Designing a nanobody against a bacterial DNA methyltransferase

The target is a bacterial DNA methyltransferase, or possibly one domain of it: MPNARTLCKSMTDAERRLWSLLRDRQLGGHKFRRQHPLGSYVLDFACVGQQLAVEVDGGQHANSEHDRQRTSWLEEQGWRVLRFWNNEVLTNAEGVIRRIAEALRES

The starting binder is a nanobody of 117 residues: QLQLVESGGGLVQAGGSLRLSCTASGSTVTMGWFRQGPGKEREFVAVIYVDDGSTYYVDSVKGRFTISRDNAKNTLYLQMNSLKSEDTAVYYCAALAIRGISQHFYWGKGTRVTVSS

A model of the two together, with the target as the first chain:
Amino acid sequence: MPNARTLCKSMTDAERRLWSLLRDRQLGGHKFRRQHPLGSYVLDFACVGQQLAVEVDGGQHANSEHDRQRTSWLEEQGWRVLRFWNNEVLTNAEGVIRRIAEALRES
Amino acid sequence: QLQLVESGGGLVQAGGSLRLSCTASGSTVTMGWFRQGPGKEREFVAVIYVDDGSTYYVDSVKGRFTISRDNAKNTLYLQMNSLKSEDTAVYYCAALAIRGISQHFYWGKGTRVTVSS
Repeated sequence: MPNARTLCKSMTDAERRLWSLLRDRQLGGHKFRRQHPLGSYVLDFACVGQQLAVEVDGGQHANSEHDRQRTSWLEEQGWRVLRFWNNEVLTNAEGVIRRIAEALRES
Repeated sequence: QLQLVESGGGLVQAGGSLRLSCTASGSTVTMGWFRQGPGKEREFVAVIYVDDGSTYYVDSVKGRFTISRDNAKNTLYLQMNSLKSEDTAVYYCAALAIRGISQHFYWGKGTRVTVSS
């Protein structure tokens, strides 16, 4: 099989920033993984135990239909998806982390 | 389905001012403006968080642009002062909103701003 799942994009500055706050169980003791494969998708960040995907996007391309299809499929597998813009992470990392923590408490 | 409708674009001379508006048909978590200039990718301009009203801007517009929101009208604004030719772009209203158990992006169709020198 061609390596669609091994074709990793370079981490953006926003992805590096968010990972620095999620790694090593820093957020409430929850284990996050980067570039987590699930079905035909690769999730930016995944808390497998809570089935929470966190996706970070620069907004360069407006493709709402693709995002809906991806989210619908993930929800059928029992996952929730939180999306944030890259600039939210870079400008308000604390707010992003609070929303992720809130989602983890609600599961 | 959340809908976002922009207005307020137009032609303005450099140094001038323009105010963009965007009305949302439902509740949002975060709203913002992006823009796409000729031959360029869409880029972030400004964001406002609905819960606490905090705002953030791309460096190139700091001090010139102000994002704000009227809760009663469910309307987002972008006040653009001291406009420059490089601000010429289609400006898109954008939002993050909850649908079901997930948070989704929503986009308006855009409003054109042309800054002439």

Residues are numbered sequentially along each chain, not by an antibody scheme. All the structures and binding effects here are predicted by computation, and none is measured.

The site includes target strands carrying Asp57 and Arg80 through Trp85, and helices bearing Thr71, Glu75, Glu88 and Arg99. At the start, binder Thr30, Phe34, Val47, Ala94, Leu96 and Phe105 gather around target Trp85. Each candidate is made from the running best, initially the starting binder.

Binder Val29 rests against target Arg99. What does p.Val29Ile do to the strength of the complex? Nothing notable is predicted, so valine stays. Isoleucine only grazes Arg99, and binder Leu96 loses its contact with target Trp85.

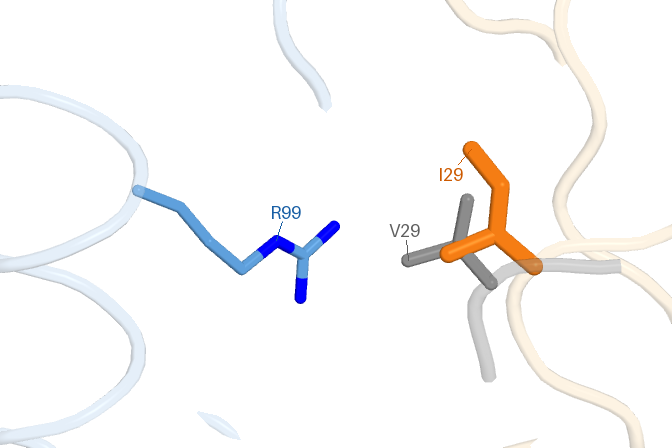
The p.Val29Ile change near target Arg99, with the old side chain gray, the new one orange and the target's residues blue. In every panel, a dashed line is a polar contact in that particular model; the description keeps to bonds found in a majority of the models.

Binder Ala95 just brushes target Trp85. Would you keep the p.Ala95Leu candidate or drop it? Drop it; predicted binding suffers. The candidate cannot be placed reliably on the target, so there are no contacts to explain why.

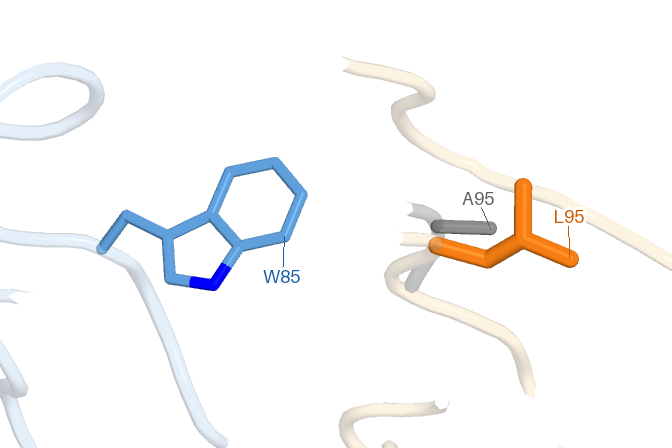
The p.Ala95Leu change beside target Trp85.

Binder Leu96 lies against target Trp85. Plainly put, does p.Leu96Phe help or harm? It harms predicted binding greatly, and leucine stays. No dependable arrangement of the complex emerges. Perhaps a rigid ring fits badly where the smaller leucine sits.

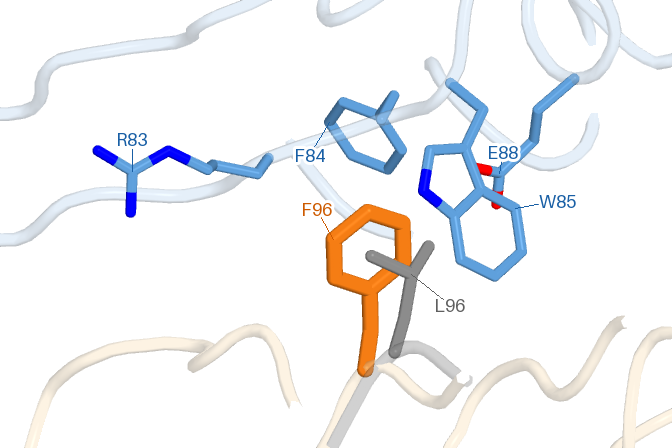
The p.Leu96Phe change with target Arg83, Phe84, Trp85 and Glu88.

Binder Tyr49 leans on target Glu88 and Asn92. Is a colleague right to think that p.Tyr49Lys binds more poorly than the running best? No, it is predicted to bind more strongly, and it becomes the running best. Lysine only skims Asn92, and binder Val29 loses its contact with target Arg99, so the contacts do not explain the gain. A positive charge near the acidic Glu88 may contribute.

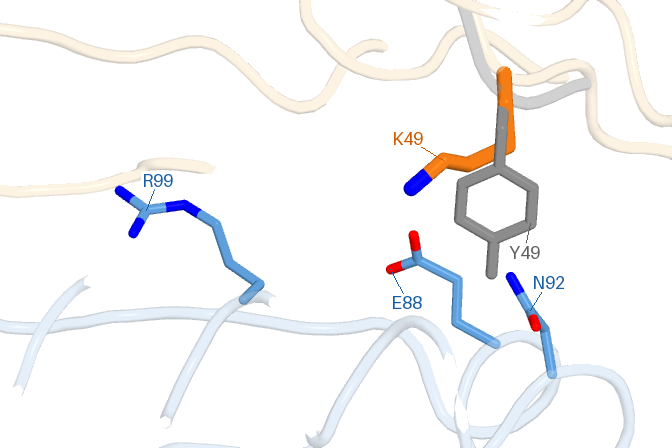
The p.Tyr49Lys change with target Glu88, Asn92 and Arg99.

Binder Ile101 touches target Glu75 and Arg80, while binder His104 meets target Thr71. How would binding shift with p.Ile101Tyr/p.His104Tyr? It is expected to stay about the same, and neither change is carried forward. Tyr101 retains Arg80 but loses Glu75, and Tyr104 still meets Thr71, so the larger rings find no new partners.

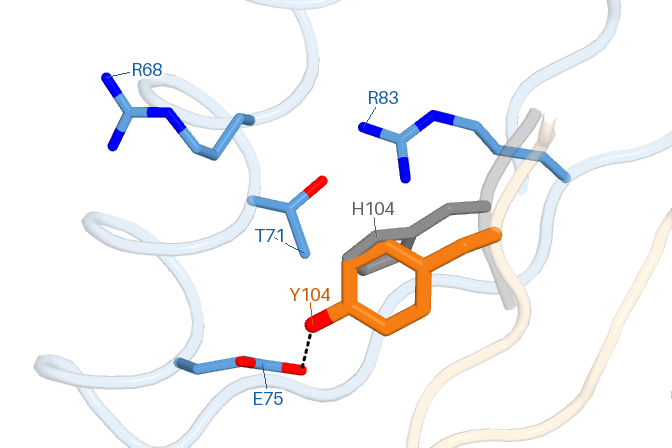
The p.His104Tyr change with target Arg68, Thr71, Glu75 and Arg83.

Binder Tyr56 sits against target Thr91 and Asn92. What does p.Tyr56Leu do to the complex? Its modelled strength hardly moves, so tyrosine remains. Leucine keeps Thr91 and trades Asn92 for target Asn87, apparently an even exchange.

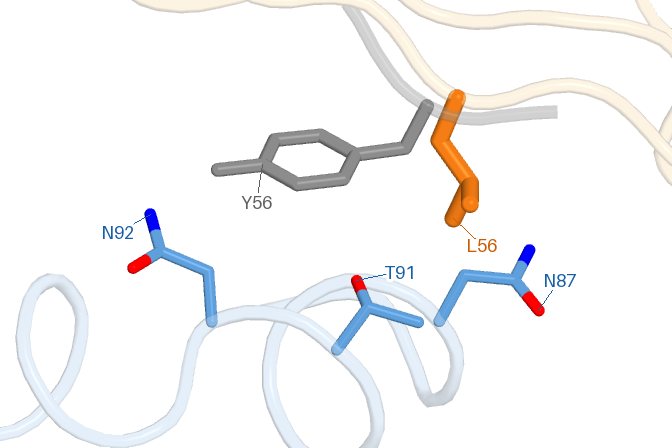
The p.Tyr56Leu change with target Asn87, Thr91 and Asn92.

Binder Phe105 nestles among target Asp57, Arg83, Phe84 and Trp85, the last of which binder Ala95 grazes. Would you keep or drop p.Ala95Arg/p.Phe105Ser? Drop it; computed binding suffers badly. There is no trustworthy placement on the target. Losing the ring, adding a long charged side chain, or both could be responsible.

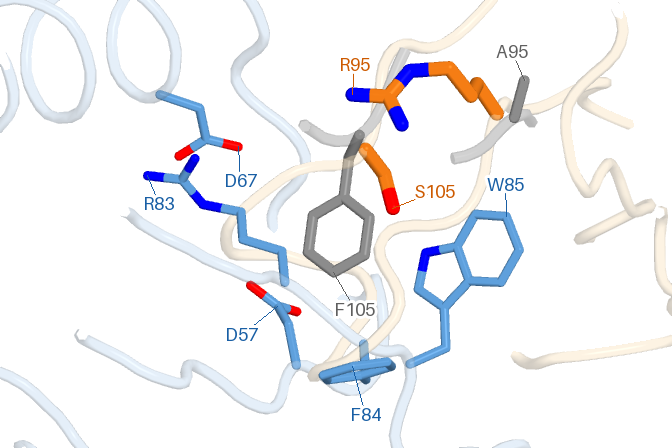
The p.Ala95Arg/p.Phe105Ser candidate laid onto the earlier design's pose, with target Asp57, Asp67, Arg83, Phe84 and Trp85.

Binder Ala95 still has only glancing contact with target Trp85. Does p.Ala95Leu help or harm now that the binder carries Lys49? It harms predicted binding again and is set aside. Leucine also merely brushes Trp85, so its added bulk seems to buy nothing at the interface.

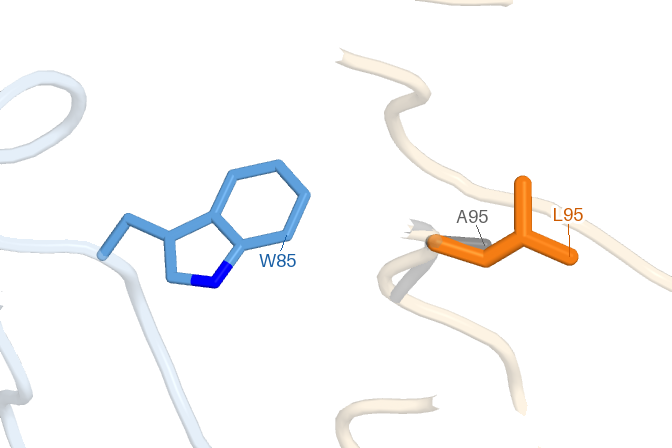
The p.Ala95Leu change shown with target Trp85.

Return to binder Leu96, the neighbour of target Trp85. A colleague expects p.Leu96Tyr to bind more poorly; do you agree? Yes, the prediction sides with the colleague, and leucine stays. Yet tyrosine contacts target Arg83, Phe84, Trp85 and Glu88, and hydrogen-bonds to the Trp85 backbone. These contacts do not explain the loss, though the phenylalanine result also suggests that a ring is hard to accommodate here.

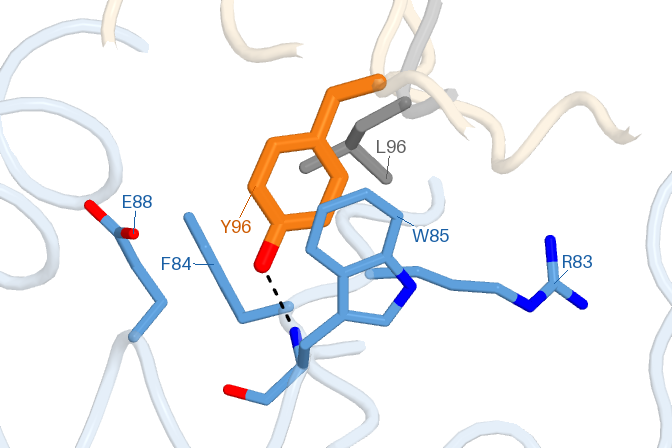
The p.Leu96Tyr change with target Arg83, Phe84, Trp85 and Glu88.

Binder Ala95 lies at the edge of target Trp85, and binder Phe105 touches that residue along with target Asp57, Arg83 and Phe84. How would binding shift with p.Ala95Lys/p.Phe105Ala? It is predicted to weaken sharply, so the running best stands. No reliable complex is found. Alanine probably leaves the ring's space empty, but its effect cannot be separated from the lysine's.

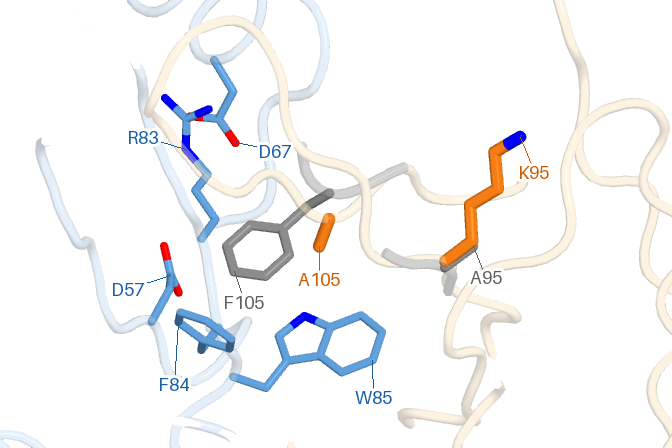
The p.Ala95Lys/p.Phe105Ala candidate laid onto the earlier design's pose, with target Asp57, Asp67, Arg83, Phe84 and Trp85.

What does p.Ala95Trp, replacing the binder alanine that skims target Trp85, do to the strength of the complex? It weakens it in the model, and alanine stays. Even this large side chain scarcely reaches Trp85. Bulk here may crowd the binder's own structure instead of filling the interface.

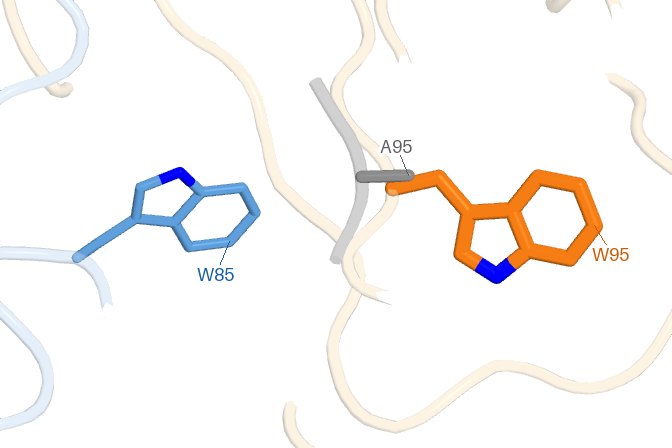
The p.Ala95Trp change beside target Trp85.

Binder Tyr56 contacts target Thr91 and Asn92. Would you keep p.Tyr56Phe or drop it? Either way, predicted binding is much the same, and the running best is unchanged. Phenylalanine holds Thr91 and gives up Asn92. Together with the leucine result, this suggests that the hydroxyl is dispensable.

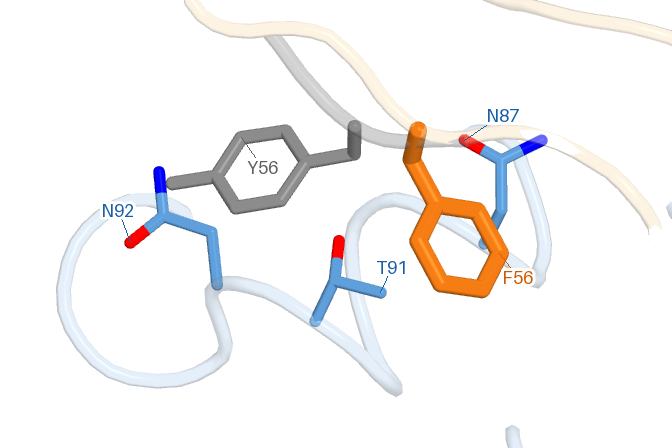
The p.Tyr56Phe change with target Asn87, Thr91 and Asn92.

Binder Thr30 presses against target Trp85 and hydrogen-bonds to target Glu88. Does p.Thr30Pro help or harm? It harms computed binding and is not kept. Proline makes only faint contact with either residue. It has neither a hydroxyl nor a backbone NH to donate a hydrogen bond, which may be part of the cost.

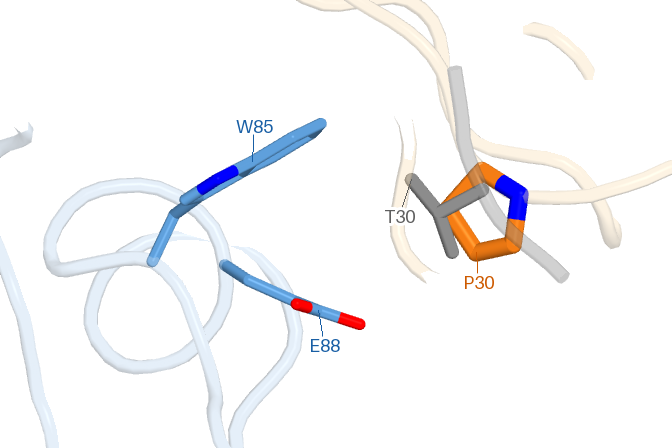
The p.Thr30Pro change with target Trp85 and Glu88.

The ring of binder Phe105 lies against target Asp57, Arg83, Phe84 and Trp85. Is it true, as a colleague suspects, that p.Phe105Tyr binds more poorly? No, it is predicted to bind more strongly, and it becomes the running best, with Lys49 retained. Tyrosine preserves those contacts and adds hydrogen bonds to the backbone of Asp57 and Phe84. The likely reason for the gain is that its hydroxyl finds polar partners while the ring stays seated.

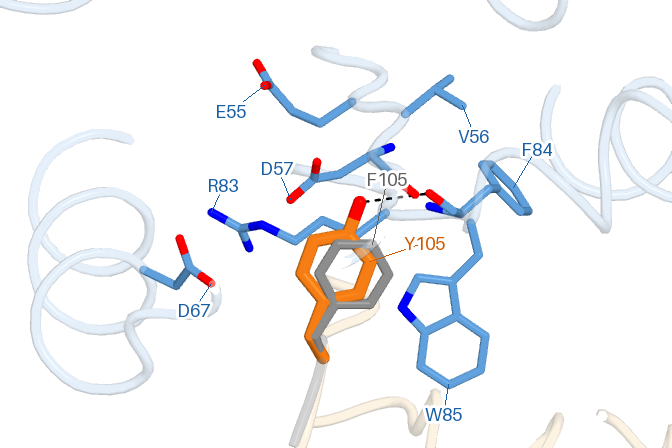
The p.Phe105Tyr change with target Glu55, Val56, Asp57, Asp67, Arg83, Phe84 and Trp85.

Binder Thr30 still touches target Trp85 and hydrogen-bonds to target Glu88. How would binding shift with p.Thr30Ser? It is expected to weaken, so threonine stays. Serine has a hydroxyl too, yet it only grazes both residues. Threonine's methyl group, absent from serine and proline, may supply packing and help orient the hydrogen bond.

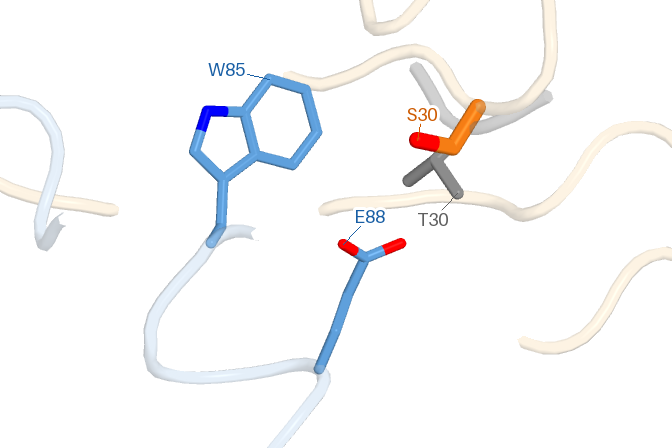
The p.Thr30Ser change with target Trp85 and Glu88.

In the running best, binder Lys49 now forms a salt bridge with target Glu88, and binder Ile101 rests on target Arg80. What does p.Lys49Tyr/p.Ile101Arg do to the strength of the complex? It is predicted to strengthen it, and both changes are kept. The restored Tyr49 hydrogen-bonds to target Glu88 and Asn92 and lies against target Glu88 and Arg99. Arg101 makes hydrogen bonds with target Glu75 that involve the backbone of each.

Elsewhere, binder Asp51 and Asp52 gain salt bridges with target Arg99 and Arg98 respectively, though Asp51 also approaches the like charge of target Glu102. Binder Thr30 loses its hydrogen bond to target Glu88, and binder Glu41 and Arg42 no longer pack against target Gln60. The new polar contacts plausibly outweigh these costs, but neither change can be credited alone.

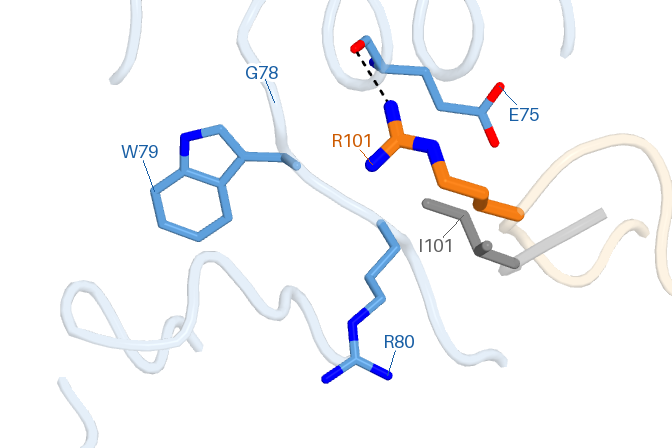
The p.Ile101Arg change with target Glu75, Gly78, Trp79 and Arg80.

This candidate is the best overall, with a confidently modelled interface and far better predicted binding than the start. Since position 49 has returned to tyrosine, it differs from the start only by p.Ile101Arg/p.Phe105Tyr: QLQLVESGGGLVQAGGSLRLSCTASGSTVTMGWFRQGPGKEREFVAVIYVDDGSTYYVDSVKGRFTISRDNAKNTLYLQMNSLKSEDTAVYYCAALAIRGRSQHYYWGKGTRVTVSS

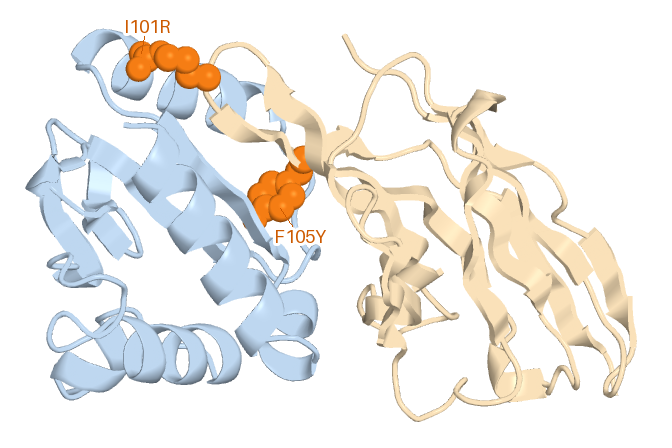
The whole final complex, with the target pale blue, the binder pale orange and the side chains that differ from the start as orange spheres.

So what does this target want from a binder? The predictions favor a close fit around target Trp85, supplied by binder Thr30, Phe34, Val47, Ala94, Leu96 and Tyr105, while binder Ser102 and Gln103 hydrogen-bond to the backbone of the same target strand. At binder position 105 they favor tyrosine, whose ring packs while its hydroxyl can reach the target backbone. At position 30 they prefer threonine to serine or proline.

Around that core, the predictions favor polar partners for the target's charged helices: binder Tyr49 and Arg101 together, facing target Glu88 and Glu75, and binder Asp51 and Asp52 facing target Arg98 and Arg99. Position 49 is not settled, since lysine outperforms tyrosine when it is the only change. The binder tolerates isoleucine at 29 and leucine or phenylalanine at 56, without gain. The predictions advise against bulk at binder position 95, aromatic rings at 96, and a small residue at 105 paired with a long, positively charged one at 95.